Student: The target is a bacterial carrier domain-containing protein: MDLEKKMELLSELLELEISDFSPETNLDDLEEWDSLAAISYVVMMDEEFGIVANPDDIKKFKTIQDILDTMN

The starting antibody Fv is: VH: EVQLVESGAEVKKPGSSVKVSCKASGDSFRFAAISWVRQAPGQGLEWMGGILLFFDDINYAQKFQGRVTITADESTSTAYMELSSLRSEDTAVYYCAREEFEADPYYKVSLVAAVWGQGTTVTVSS VL: QSALTQPASVSGSLGQSVTISCTGSSSDVGGYRGFSWYQQHPGKAPNLMIYDTTRPSGVSNRFSGSKSGNTASLTISGLQAEDEADYYCSSFLRNLIQVFGGGTKLTVL

Folding the sequences together gives this model.
């Protein structure tokens, strides 16, 4: 999956426009990244990539890039 | 089918604590979100706090911050709510509710309290 | 903390329709992480009636939900005696925080 599609998925999941964030964006600066957004990520990873995400790994995410790096 | 069974009624003195249990059956407790809601006689529903077990994420209503403690035991599929420094105005029915997650085609997750416990009556009197 | 405002009481005659309103901020009524209506009979736990504008399986089609601006509405058509109960709106906000409206007592005349 290319970067443009990954960013589109995250844009929809976070309810943010593509122009409102970047791979370098710090998750602590996004109020949209809350526990329910993290559950949305778990659902997305299962449906799109067939991956069962680990809550301990998710808690370590600091930037959008950290999320993108898992989307394979 | 998910069911929630709460512990029995309690009569407490002012200044003491109460711990109400909420045992879930039917599905995986690890992905549960459990809310605690109370209702004083003749009054409305008041959210106290909740726990999302997947992340051990606990949130409390500001009114109860410092007096309420929410915990869970995954091995017994049981959530707990403990309220300390009880006063007569804490006399109420205490409900637990299991939140259902609904995801849309864009993976946005929303919550709805579809399953409720039967309620635990706590009476605080001297 | 956000507040949801409901009328204290509404009434309607058997067979008529009533609407119960719930007014709040755009984030509260928009139901950032979910918006719901509950029915509660005396001595019973609340029962889910409407989730956003969707009716759960097993809930009578006489119940419907709608939203316009900062106001959500629960409409009950063909009023029956069993509809006499307390009704609450509720919204989930960010980080699992939930708010309830003050409740509306429906009297069926």

Where do they meet?

Tutor: Every structure and outcome here is a computational prediction, not an assay result. Numbering is sequential along each chain. Heavy-chain F54 and F55 in CDR-H2 cover a hydrophobic patch around target I39 and P55. In CDR-H3, heavy-chain Y107 lies against the target helix bearing V43 and E48, while heavy-chain K108 pairs with target E15. The light chain meets target E32, D34 and L36.

Student: Would heavy-chain F54I+D57Q+Y106N bind better or worse than the start?

Tutor: Neither; predicted binding is about the same, so the parent sequence stays. Isoleucine keeps target P55 but loses I39 and V42. Glutamine preserves the hydrogen bond to target S35, and asparagine still touches target E12.

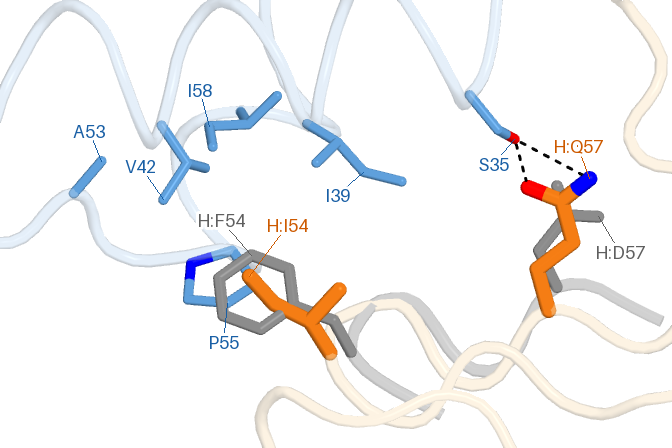
Heavy-chain F54I+D57Q near target S35, I39 and P55, with old side chains gray, new ones orange and target residues blue. Throughout, dashed lines are the polar contacts of just the one model drawn; the discussion ignores those that don't recur across predictions.

Student: Does heavy-chain D57N+K108L + light-chain R33F give better affinity?

Tutor: No, poorer predicted affinity. Salt bridges to target E15 and D34 disappear from the edited positions, as does the hydrogen bond to S35. Removing positive charges may suit this acidic surface badly.

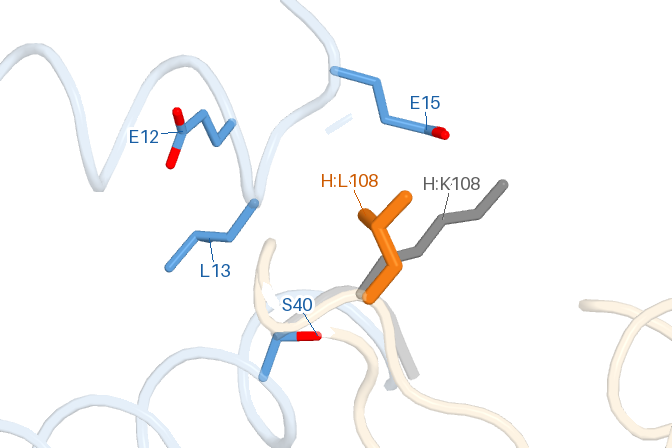
Heavy-chain K108L near target L13 and E15.

Student: Is heavy-chain D57L an improvement?

Tutor: No; modelled binding is neither better nor worse. Leucine only grazes target S35, suggesting that aspartate's hydrogen bond there is dispensable.

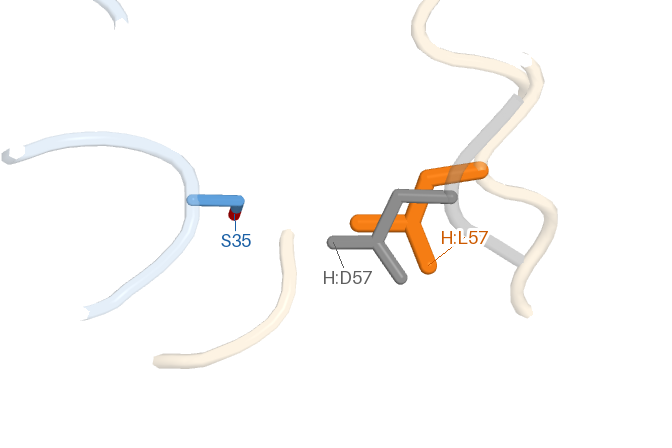
Heavy-chain D57L beside target S35.

Student: Is heavy-chain K108R tolerated without loss of affinity?

Tutor: Yes, and predicted affinity even improves, making this the parent sequence. Lysine's salt bridge with target E15 gives way to packing against both L13 and E15. Arginine's broader end may fit better while retaining the charge.

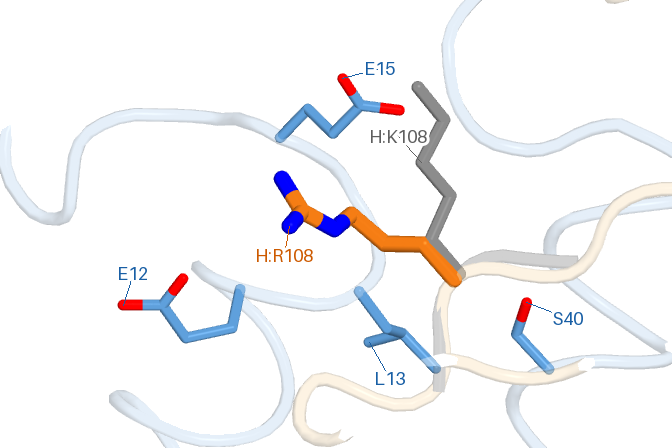
Heavy-chain K108R near target E12, L13 and E15.

Student: Would heavy-chain L53P bind better or worse than that parent sequence?

Tutor: About the same in prediction, and it is not kept. Neither residue at this CDR-H2 position steadily contacts the target, although the neighbouring phenylalanines lose some packing.

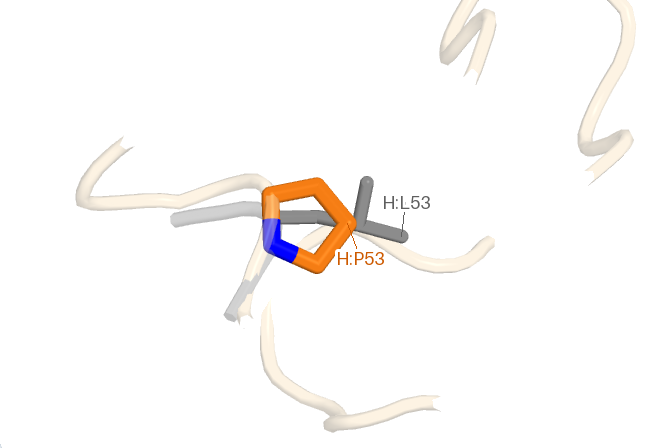
Heavy-chain L53P, with no target residue close enough to draw.

Student: Does heavy-chain F54L+R108K + light-chain R94K give better affinity?

Tutor: No, computed affinity falls. Leucine misses target V42. Heavy-chain K108 regains its bridge to target E15 but loses L13, while light-chain position 94 gives up its own E15 bridge. No single edit can be blamed.

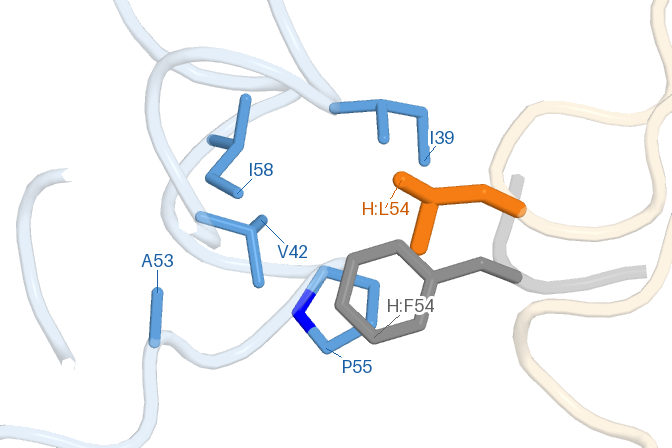
Heavy-chain F54L near target I39, V42 and P55.

Student: Does heavy-chain A103V + light-chain G31R+L96I improve binding?

Tutor: Yes, a predicted improvement, and this becomes the parent sequence. Where glycine has no steady contact, arginine in CDR-L1 forms a salt bridge with target E31. Isoleucine in CDR-L3 covers target S35 as well as L36, while valine, like alanine, only brushes target V43. The new charge pair plausibly helps, but is not tested alone.

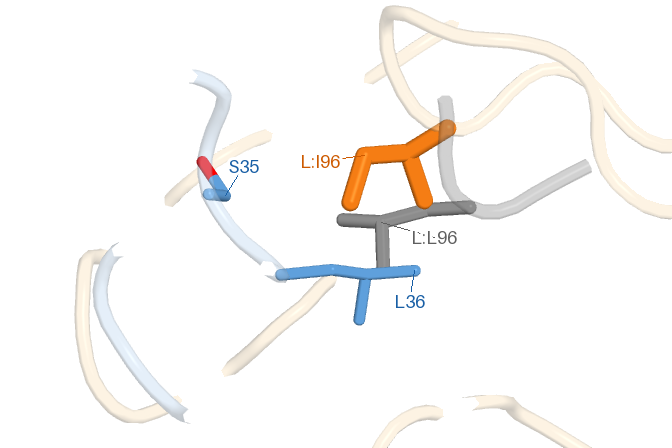
Light-chain L96I beside target S35 and L36.

Student: Is heavy-chain L52T+Y107H + light-chain R94H tolerated?

Tutor: No, predicted affinity drops sharply. Heavy-chain H107 loses tyrosine's packing on target V43 and hydrogen-bonds to E47 instead of E48. Light-chain H94 loses target E32, and heavy-chain position 52 remains marginal.

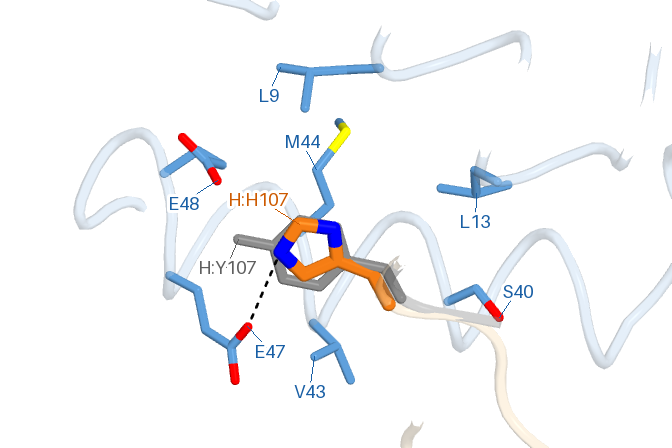
Heavy-chain Y107H near target V43, E47 and E48.

Student: Would heavy-chain Y107H + light-chain N95L+I96L bind better or worse?

Tutor: Far worse, by prediction. Histidine shifts the same contacts, while the light-chain edits lose a backbone hydrogen bond to target D34 and packing on S35. Both histidine candidates suggest that tyrosine's longer reach matters, though neither isolates it.

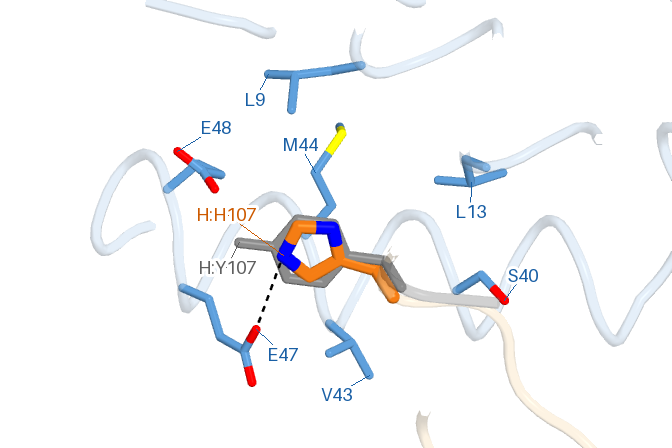
Heavy-chain Y107H near target S40, M44 and E48.

Student: Does heavy-chain F54L+R108K + light-chain I96L give better affinity?

Tutor: No, much poorer expected affinity. Heavy-chain L54 loses target I39 and V42, lysine loses target E12 and L13 despite bridging to E15, and light-chain L96 loses target S35. Thinner packing across the site may explain it.

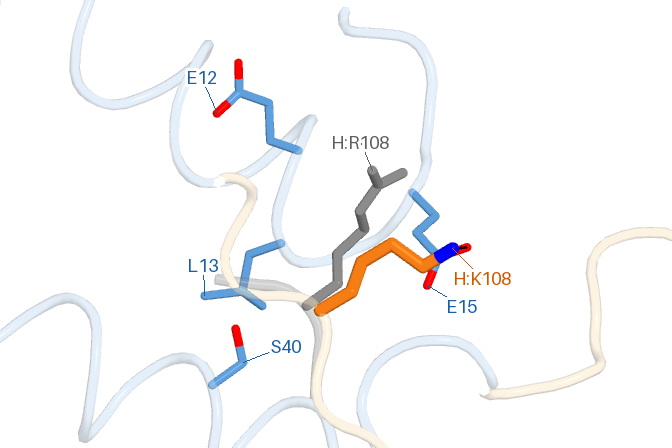
Heavy-chain R108K near target E12, L13 and E15.

Student: Is heavy-chain Y106N alone an improvement?

Tutor: No, a predicted regression. Asparagine touches target E12 as tyrosine does, but heavy-chain R108 loses target L13, so the effect may be indirect, through CDR-H3's shape.

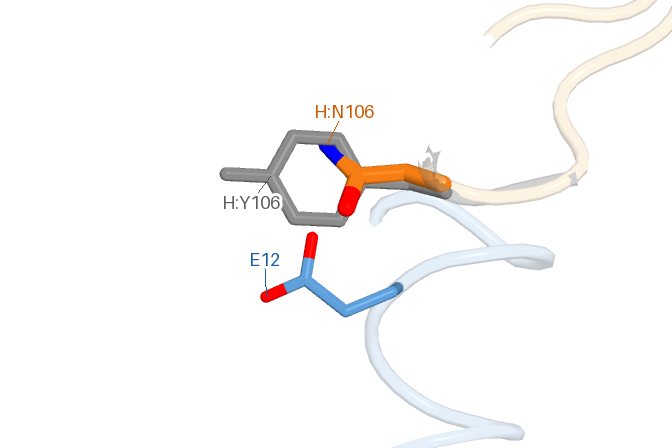
Heavy-chain Y106N beside target E12.

Student: Is heavy-chain A113L tolerated?

Tutor: No, much of the predicted affinity is lost. Neither residue has a steady target contact, yet heavy-chain R108 loses target L13 and light-chain I96 loses target S35. Extra bulk may shift CDR-H3 in this parent sequence.

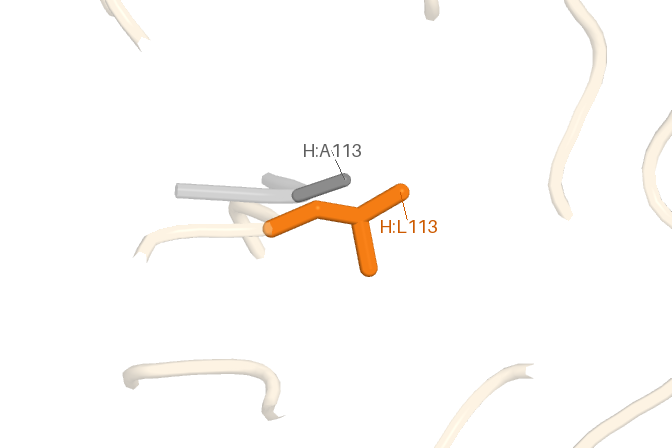
Heavy-chain A113L, with no target residue close enough to draw.

Student: Would light-chain R94Y bind better or worse?

Tutor: Neither, as modelled, so the parent sequence stays. Tyrosine keeps arginine's contact with target E32 and adds E31, without evident benefit.

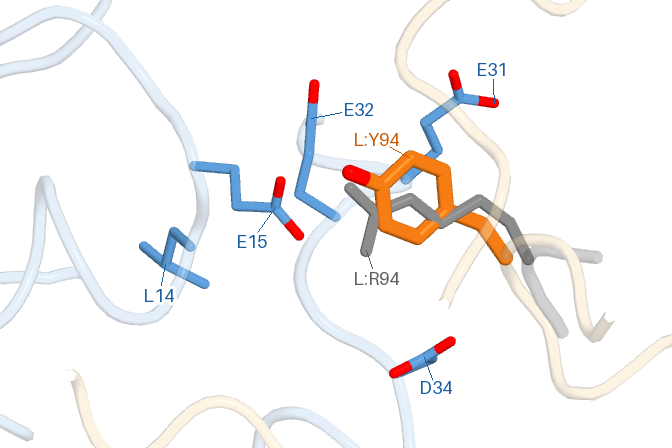
Light-chain R94Y near target E31, E32 and D34.

Student: Does heavy-chain F54Q+F55R+F101Y give better affinity?

Tutor: No, about equal predicted affinity, and it is not kept. Glutamine lets go of the hydrophobic patch, arginine lies against only target S35 and I39, and tyrosine in CDR-H3 adds target L36 to I39. The contacts do not readily explain why losing so much packing costs so little.

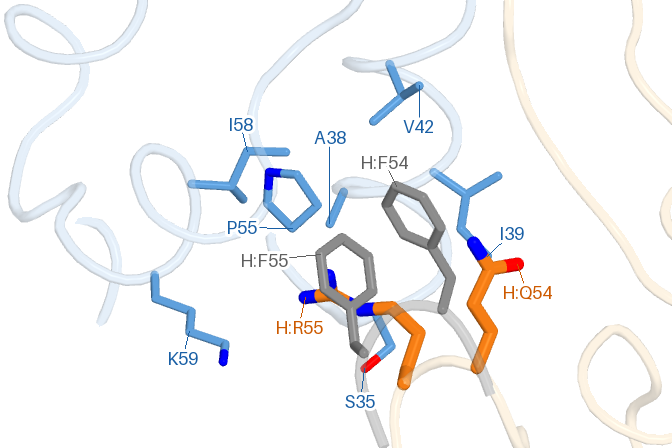
Heavy-chain F54Q+F55R near target S35, I39 and P55.

Student: Does heavy-chain F29H+Y106N+A113L improve binding?

Tutor: Yes, a predicted improvement, giving a new parent sequence. Heavy-chain positions 29, in CDR-H1, and 113 still lack steady contacts, and asparagine only skims target E12. Elsewhere, heavy-chain F31 gains target V42 and V43 and heavy-chain F101 gains target L36, though some packing on target I39 and L13 goes. Two of these edits hurt individually, so the loops may settle differently when all three are present.

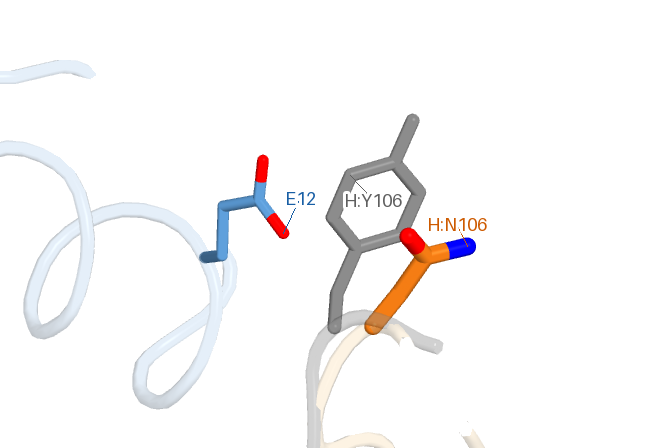
Heavy-chain Y106N near target E12.

Student: Is heavy-chain V103L + light-chain R94T+I96Y tolerated?

Tutor: No, computed affinity falls steeply. Valine now rests against target I39, S40 and V43, whereas leucine keeps only V43. Threonine trades a hydrogen bond to target W33's backbone for one to E31, and tyrosine merely grazes target D34 and L36. Poorer fit is plausible, but the edits cannot be separated.

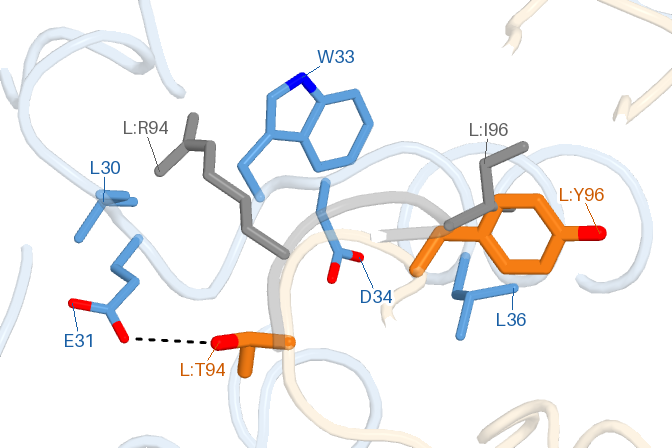
Light-chain R94T+I96Y near target E31, W33, D34 and L36.

Student: Which candidate is best overall?

Tutor: The one carrying heavy-chain F29H+A103V+Y106N+K108R+A113L and light-chain G31R+L96I, predicted to bind far better than the start: VH: EVQLVESGAEVKKPGSSVKVSCKASGDSHRFAAISWVRQAPGQGLEWMGGILLFFDDINYAQKFQGRVTITADESTSTAYMELSSLRSEDTAVYYCAREEFEVDPNYRVSLVLAVWGQGTTVTVSS VL: QSALTQPASVSGSLGQSVTISCTGSSSDVGRYRGFSWYQQHPGKAPNLMIYDTTRPSGVSNRFSGSKSGNTASLTISGLQAEDEADYYCSSFLRNIIQVFGGGTKLTVL

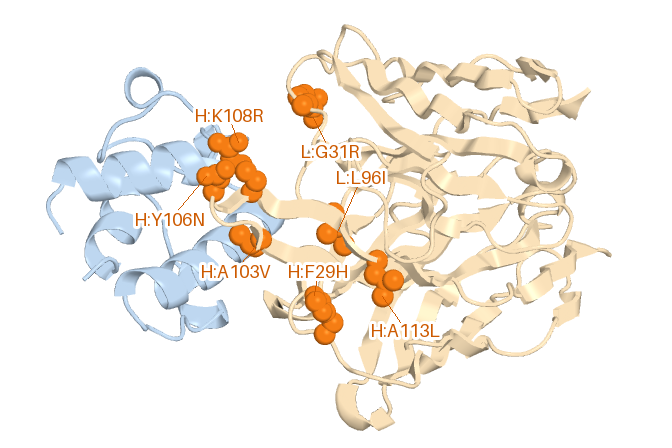
The final complex, with the target pale blue, the binder pale orange and edited side chains as orange spheres.

Student: What does this target want from a binder?

Tutor: The predictions favor hydrophobic cover over target L36, I39, V42 and V43, supplied by heavy-chain F31, F101 and V103, with tyrosine at heavy-chain 107 both packing and reaching target E48. Heavy-chain F54 and F55 extend that cover to target P55, though some combinations replace them without predicted loss.

Along the acidic edge, they favor arginine: heavy-chain R108 by target E15, the only edit that helps alone, and light-chain R31 and R33 by target E31 and D34. Light-chain N95 adds hydrogen bonds to target D34 and S35.

They disfavor combinations that strip those positive charges or put histidine at heavy-chain 107 or leucine at heavy-chain 54. Heavy-chain Y106N and A113L are disfavored singly, yet favored together with heavy-chain F29H.